A binder for this archaeal PFL domain-containing protein faces a chemical problem: the site is a mostly helical surface where oily and aromatic side chains lie beside charged ones. Covering oily groups is generally favorable, but taking water away from a charge is costly unless a partner replaces it.

Target sequence: MKEEKPQIPREEEMIQKCIDPTTGRDITAEHINQRLKELEKLANNIIENAIEEFKNNPDKKRTVYEKNYWELHQKLGVGSIGPATAAAGPLMYFKMDELADNLEISREERIS

Starting minibinder, 74 residues: MTLREIVDEVLKERGLEDPFYRNAARSMVALIEAYPGNLGQAILFKLFEKYRGKDLAKKMKPVIEEALERKEAQ

Structure prediction before any mutation:
Amino acid sequence: MKEEKPQIPREEEMIQKCIDPTTGRDITAEHINQRLKELEKLANNIIENAIEEFKNNPDKKRTVYEKNYWELHQKLGVGSIGPATAAAGPLMYFKMDELADNLEISREERIS
Amino acid sequence: MTLREIVDEVLKERGLEDPFYRNAARSMVALIEAYPGNLGQAILFKLFEKYRGKDLAKKMKPVIEEALERKEAQ
């Protein structure tokens, strides 16, 4: 039995605490920057798809906006565990504005 | 005093009462209160700089830092 099941692998626990499991070094900044890149890519893909959907269905602006707003909320919210929580919330705030801007949603009509 | 009230005082003391600065500061306060912690603040300033511009971020950072120091001292 070479794999230690039911234990959280010590490596995984150390990474969640932002500690390099090989060296013991603090990797908080590296972990957060990598997670930011991943979350930005995910958010950008959602927004790009929303823009294309709006272009192809301009009469469905509100539906496209609401669908993709909650997609962003779900996908960025799910990714915000541990130190990555510090990255996900602020990024979500800026990406929700970007979504609304690209879909021509006025300030008053935005989901808060 | 709330963080927002302290930020408004710091803005006034520094002569940054233009609605542009007030709106920027209120956005930062809302984010800080929703995602507290020192790490969240560093990420917030980095993202604010990226999505709102370096000049505004430079002006707002000392305002927010001063307000947070006052808030902690209460």

All structures and binding changes here are a computer model's predictions rather than experimental observations. Each round alters the working design, the best binder so far. Residues belong to the binder unless identified as the target's.

## Round 1: L31Q

L31, in helix 2, rests against target Y93 and F94. Is L31Q predicted to improve complementarity at the interface?

No, predicted binding is about unchanged, and leucine stays. Q31 keeps target Y93 but loses target F94, while S27 gains packing on target Y93, which may compensate.

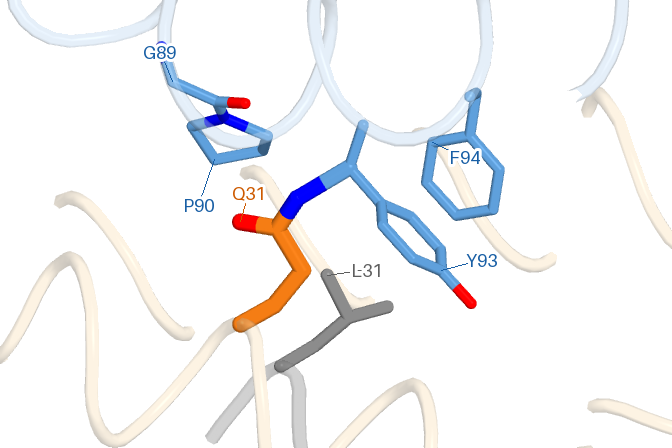
L31Q, with the old side chain in gray, the new one in orange, and target G89, P90, Y93 and F94 in blue. Here and below, any dashes link polar atoms that lie close in one sampled model; only those that persist from model to model count as bonds in the text.

## Round 2: F48N and R52F

F48 in helix 3 and loop residue R52 both lean on target F94, and R52 forms a salt bridge with target D97. Do F48N and R52F make the modelled binder stickier?

No, it is predicted to be far less sticky, and the pair is dropped. No reliable pose emerges. Losing aromatic packing, the salt bridge or both could be responsible.

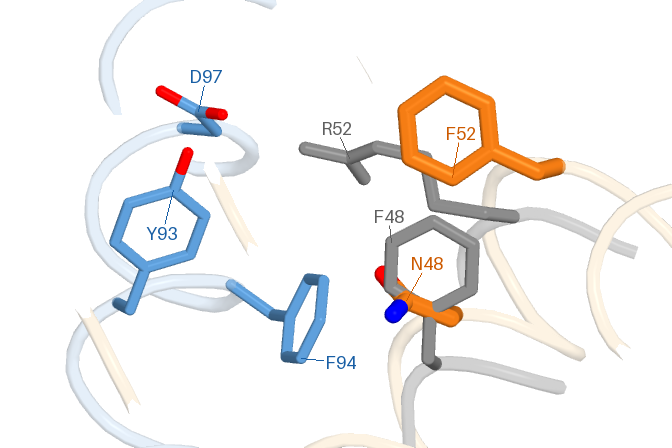
F48N and R52F laid onto the earlier pose, near target Y93, F94 and D97.

## Round 3: I43V and R52L

I43, in helix 3, touches target I32 and A87, while R52 engages target F94 and D97. Are I43V and R52L expected to enhance or reduce affinity?

They are expected to reduce it greatly and are discarded. The binder cannot be placed with confidence. Valine is shorter and leucine uncharged, so both packing and charge pairing may suffer.

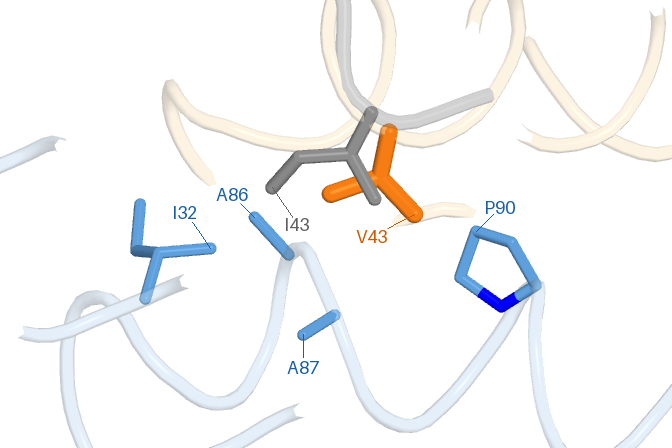
I43V laid onto the earlier pose, near target I32, A86, A87 and P90.

## Round 4: L31V and R52N

L31 meets target Y93 and F94, and R52 reaches target F94 and D97. Do L31V and R52N improve the modelled fit?

No, predicted binding worsens sharply, and neither is kept. The new contacts are uncertain. Both replacements have less reach, and neutral asparagine cannot form a salt bridge, which may explain the loss.

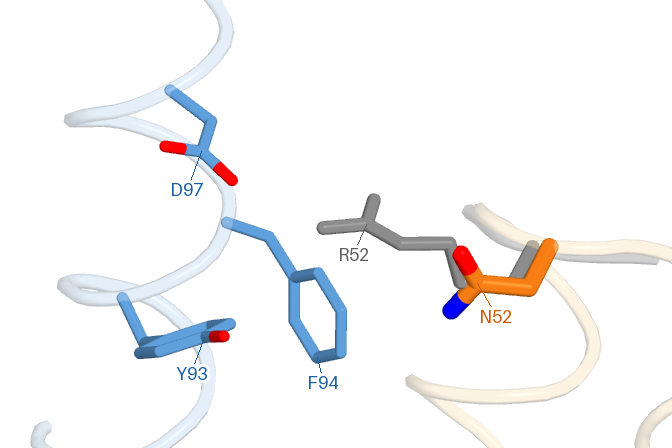
R52N laid onto the earlier pose, beside target Y93, F94 and D97.

## Round 5: Y35S and K50R

Loop residue Y35 covers target G89 and P90, and K50 in helix 3 forms a salt bridge with target E40. Are Y35S and K50R predicted to make the binder stickier?

No, it is computed to be less sticky, so the working design stands. No dependable pose results. Arginine keeps the charge, making the lost ring a plausible cause, but neither substitution is tested alone.

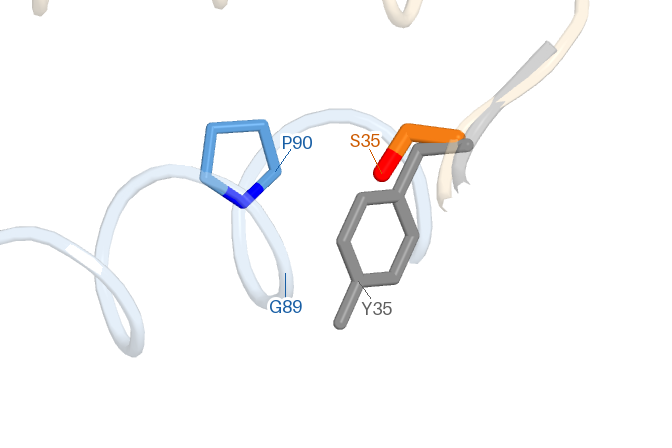
Y35S laid onto the earlier pose, beside target G89 and P90.

## Round 6: S27L and L47W

S27 in helix 2 grazes target Y93, while L47 in helix 3 nestles among target L36, P90, L91 and F94. Is combining S27L and L47W expected to be affinity-enhancing or affinity-reducing?

It is expected to be strongly reducing, and both are dropped. The binder's placement is unclear. Each substitution adds bulk, and tryptophan in particular may overcrowd its surroundings.

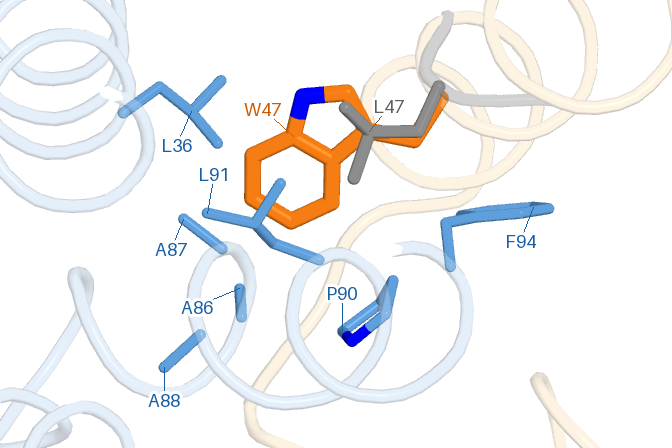
L47W laid onto the earlier pose, among target residues including L36, P90, L91 and F94.

## Round 7: Y51H

Y51, in helix 3, hydrogen-bonds to target E40 and lies against target L91, F94 and K95. Does Y51H improve predicted complementarity?

No, computed binding becomes far worse, and tyrosine stays. This substitution alone leaves no trustworthy pose. Histidine's smaller, more polar ring probably cannot both cover the oily surface and reach target E40.

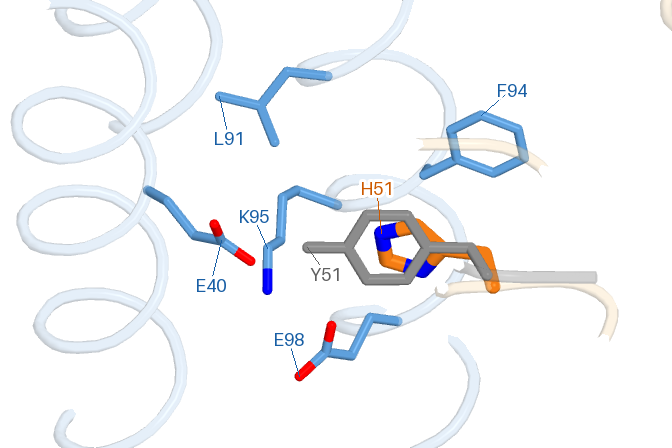
Y51H with target E40, L91, F94, K95 and E98.

## Round 8: L31V and I43N

L31 contacts target Y93 and F94, and I43 contacts target I32 and A87. Do L31V and I43N make the modelled binder stickier?

No, the prediction is a much less sticky binder, which is set aside. Its contacts cannot be assigned reliably. Asparagine may put a polar amide against nonpolar partners, while valine may loosen the packing of helix 2.

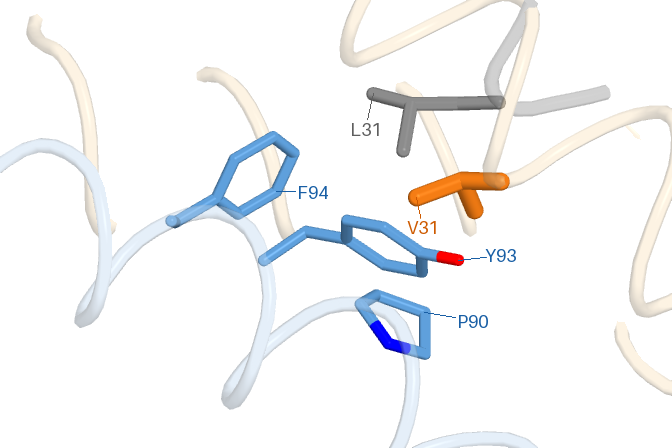
L31V with target P90, Y93 and F94.

## Round 9: L47F and Y51F

L47 and Y51 share target L91 and F94, and Y51 also hydrogen-bonds to target E40. Are L47F and Y51F expected to raise or lower affinity?

They are expected to lower it greatly, and neither carries forward. No convincing pose is found. Phenylalanine may be too bulky at position 47 and lacks the hydroxyl at position 51, but these effects cannot be separated.

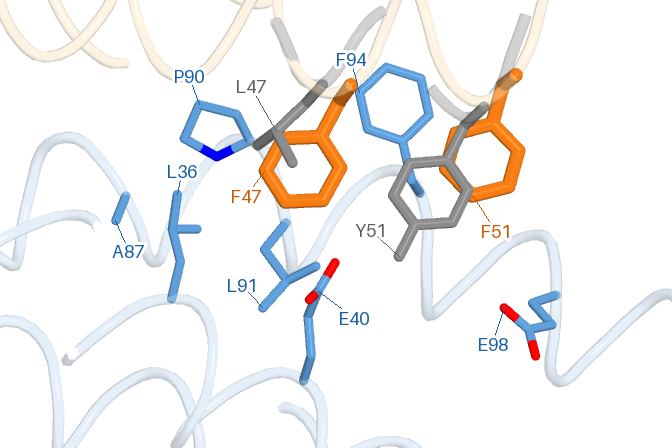
L47F and Y51F laid onto the earlier pose, near target residues including L36, E40, L91 and F94.

## Round 10: L31V and L39P

L31 sits against target Y93 and F94, and L39 in helix 3 against target T28, I32 and A86. Do L31V and L39P improve the computed fit?

No, predicted binding worsens, and both leucines remain. The resulting pose is uncertain. Both substitutions remove oily surface, and proline may also disturb the start of helix 3.

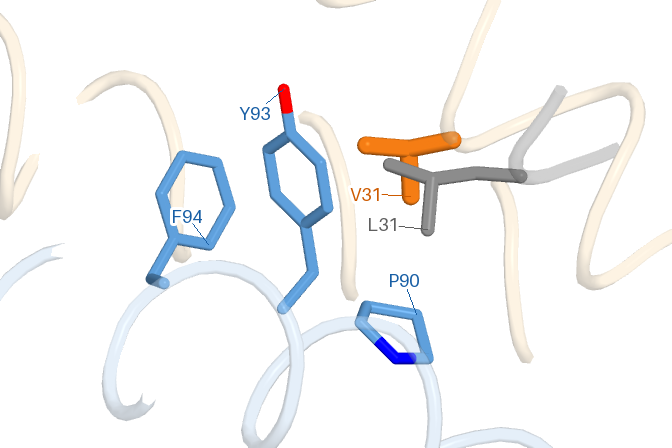
L31V beside target P90, Y93 and F94.

## Round 11: D18E and E72A

Neither D18, in a loop, nor E72, in helix 4, touches the target consistently. Are D18E and E72A predicted to make the binder stickier?

Yes, it is modelled as stickier, and both join the working design. Neither new residue has a steady target partner, so the contacts do not explain the gain or show which substitution matters.

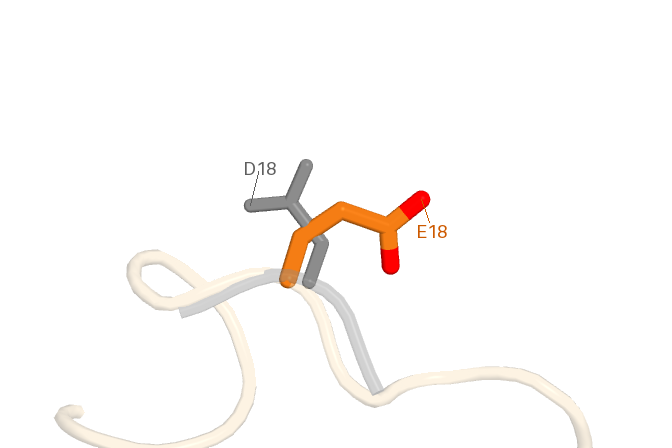
D18E, with the old binder laid onto the new pose and no target residue close enough to draw.

## Round 12: V7A and F48L

V7, in helix 1, has no lasting target contact, while F48 touches target F94. Are V7A and F48L expected to be affinity-enhancing or affinity-reducing?

They are expected to be reducing and are not kept. L48 still meets target F94, and L47 picks up target L36, so the contacts offer no clear explanation. Leucine may pack less snugly than the ring, or alanine may loosen the binder's own fold.

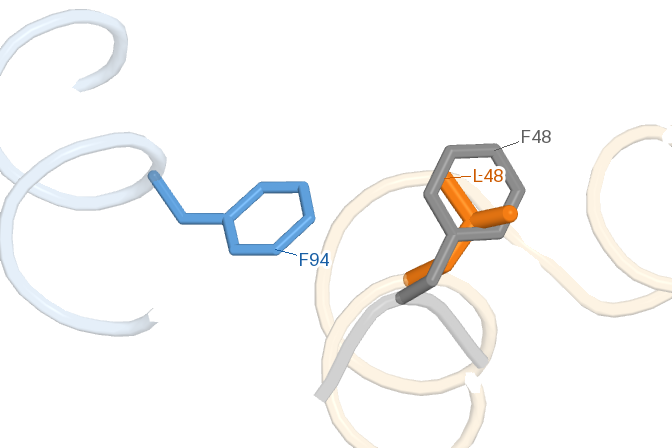
F48L beside target F94.

## Round 13: K50F

K50 pairs its positive charge with target E40. Is K50F predicted to improve complementarity?

No, computed binding worsens greatly, and lysine stays. The variant has no reliable placement. Phenylalanine cannot make the salt bridge and may put a bulky, oily ring beside the target's carboxylate.

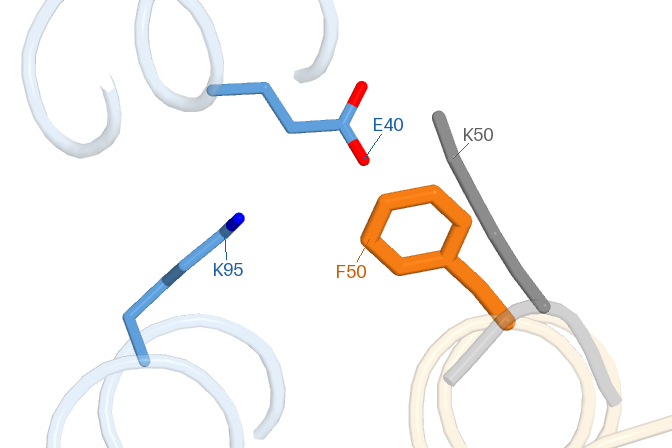
K50F laid onto the earlier pose, near target E40 and K95.

## Round 14: L47A and R52H

In the working design, L47 touches target P90, L91 and F94, and R52 engages target F94 and D97. Do L47A and R52H make the modelled binder stickier?

No, it is predicted to be far less sticky, and both are discarded. The pose is unresolved. Alanine may leave a cavity, and mostly neutral histidine is probably a poor partner for target D97.

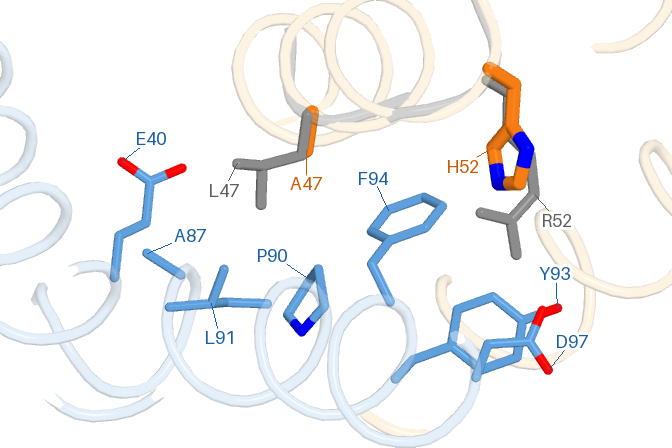
L47A and R52H laid onto the earlier pose, near target residues including P90, L91, F94 and D97.

## Round 15: L47Q

L47 faces the nonpolar side chains of target P90, L91 and F94. Is L47Q expected to enhance or reduce affinity?

It is expected to reduce it sharply, so leucine remains. No dependable pose emerges. Glutamine is close to leucine in size, which suggests that polarity is the problem. With the earlier paired substitutions, this points to a preference for a medium-sized, oily side chain.

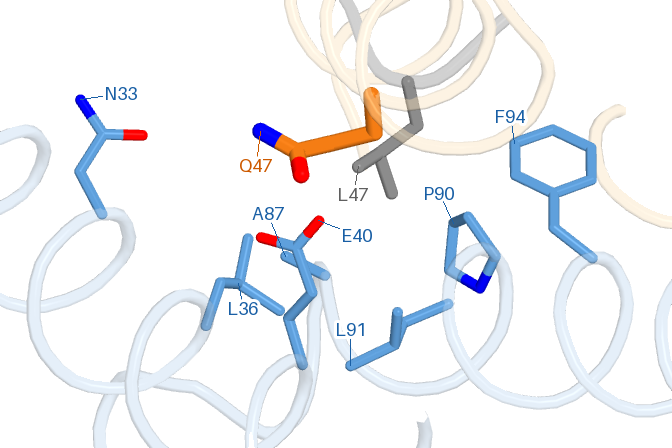
L47Q among target residues including L36, P90, L91 and F94.

## Round 16: K54S

K54 lies in the loop after helix 3 and has no steady target partner. Does K54S improve modelled complementarity?

Yes, predicted binding improves greatly, and S54 enters the working design. Serine itself only brushes target F94 and D97, but the pose shifts. Target R107 gains a hydrogen bond with the G15 backbone and a salt bridge with E18, while P19 settles against target S112. S27 loses a hydrogen bond to target Y93, L31 leaves that same ring, and Y35 leaves target G89. Removing the long, charged side chain may permit a better overall seating.

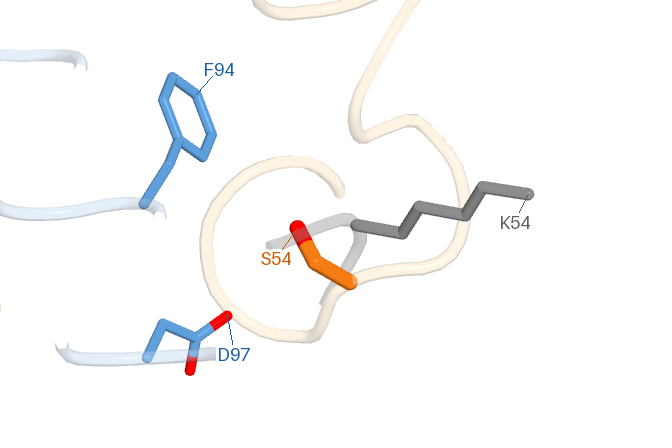
K54S, with the old binder laid onto the new pose, near target F94 and D97.

## Round 17: E18L and A24L

E18 now forms a salt bridge with target R107, and A24 in helix 2 touches target Y93. Are E18L and A24L predicted to make the binder stickier?

No, it is computed to be less sticky, and the pair is dropped. The leucines touch the same partners, but the salt bridge disappears. Also lost are the contacts of G15 with target R107, P19 with target S112, and F20 with target M96. Extra bulk at position 24 or an oily residue at position 18 may unsettle this region.

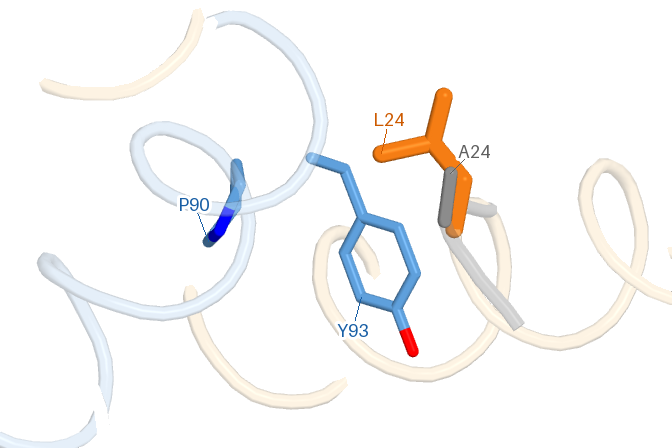
A24L beside target P90 and Y93.

## Round 18: E18N

From its loop, E18 offers a negative charge to target R107. Is E18N expected to be affinity-enhancing or affinity-reducing?

It is expected to be neither, and glutamate stays. N18 has no steady target contact. G15 loses target R107, F20 loses target R110, and L56 loses its backbone hydrogen bond to target D97. However, D55 gains a salt bridge with target R107, which may compensate. The E18 salt bridge thus appears dispensable.

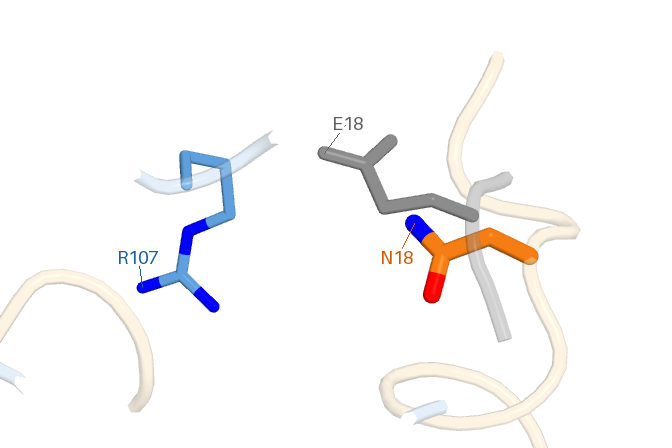
E18N beside target R107.

## Round 19: K46N

K46, in helix 3, makes only glancing contact with target N33. Does K46N improve the predicted fit?

No, computed binding is about the same, and lysine is retained. N46 touches target N33 just as lightly, suggesting that neither side chain contributes much.

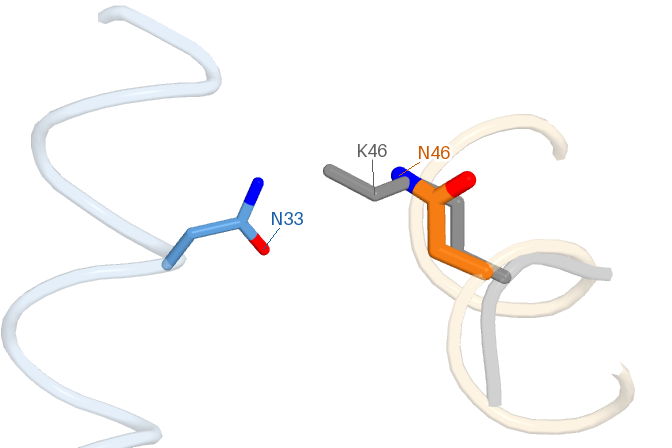
K46N beside target N33.

## The resulting design

The best design overall carries D18E, K54S and E72A and is predicted to bind far better than the starting one.

Final sequence: MTLREIVDEVLKERGLEEPFYRNAARSMVALIEAYPGNLGQAILFKLFEKYRGSDLAKKMKPVIEEALERKAAQ

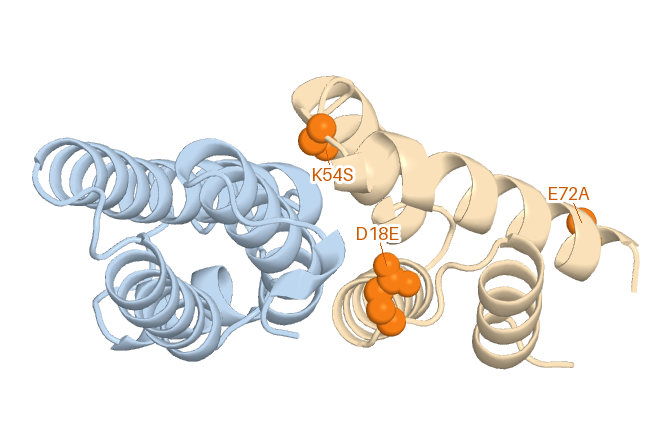
The final complex, with the target pale blue, the binder pale orange, and side chains that differ from the start as orange spheres.

## What this target wants from a binder

The predictions favor an oily center bordered by matched polar groups. In the final pose, M28, L47, F48, Y51, L56 and A57 gather around target F94, while F20, N23, A24 and S27 meet target Y93. L31 covers target A86, A87 and P90, and Y35, L39 and I43 rest against target I32.

The clearest preferences come from single substitutions in helix 3, all made before the pose shifts. They favor a medium-sized hydrophobic residue such as leucine at position 47, a positive partner for target E40 at position 50, and tyrosine at position 51 for both packing and hydrogen bonding. Every variant replacing R52 is predicted to bind far worse, but each carries another substitution, and R52 is not among the final contacts.

Nearer the edges, the predictions favor small, neutral serine over lysine at position 54 and tolerate asparagine at positions 18 and 46. The gains come from positions with no steady target contact beforehand, so such sites deserve attention. The predictions argue against polarity at position 47, an oily ring in place of the charge at position 50 and a smaller ring at position 51, and, less certainly, against resizing the hydrophobic side chains that already meet the target.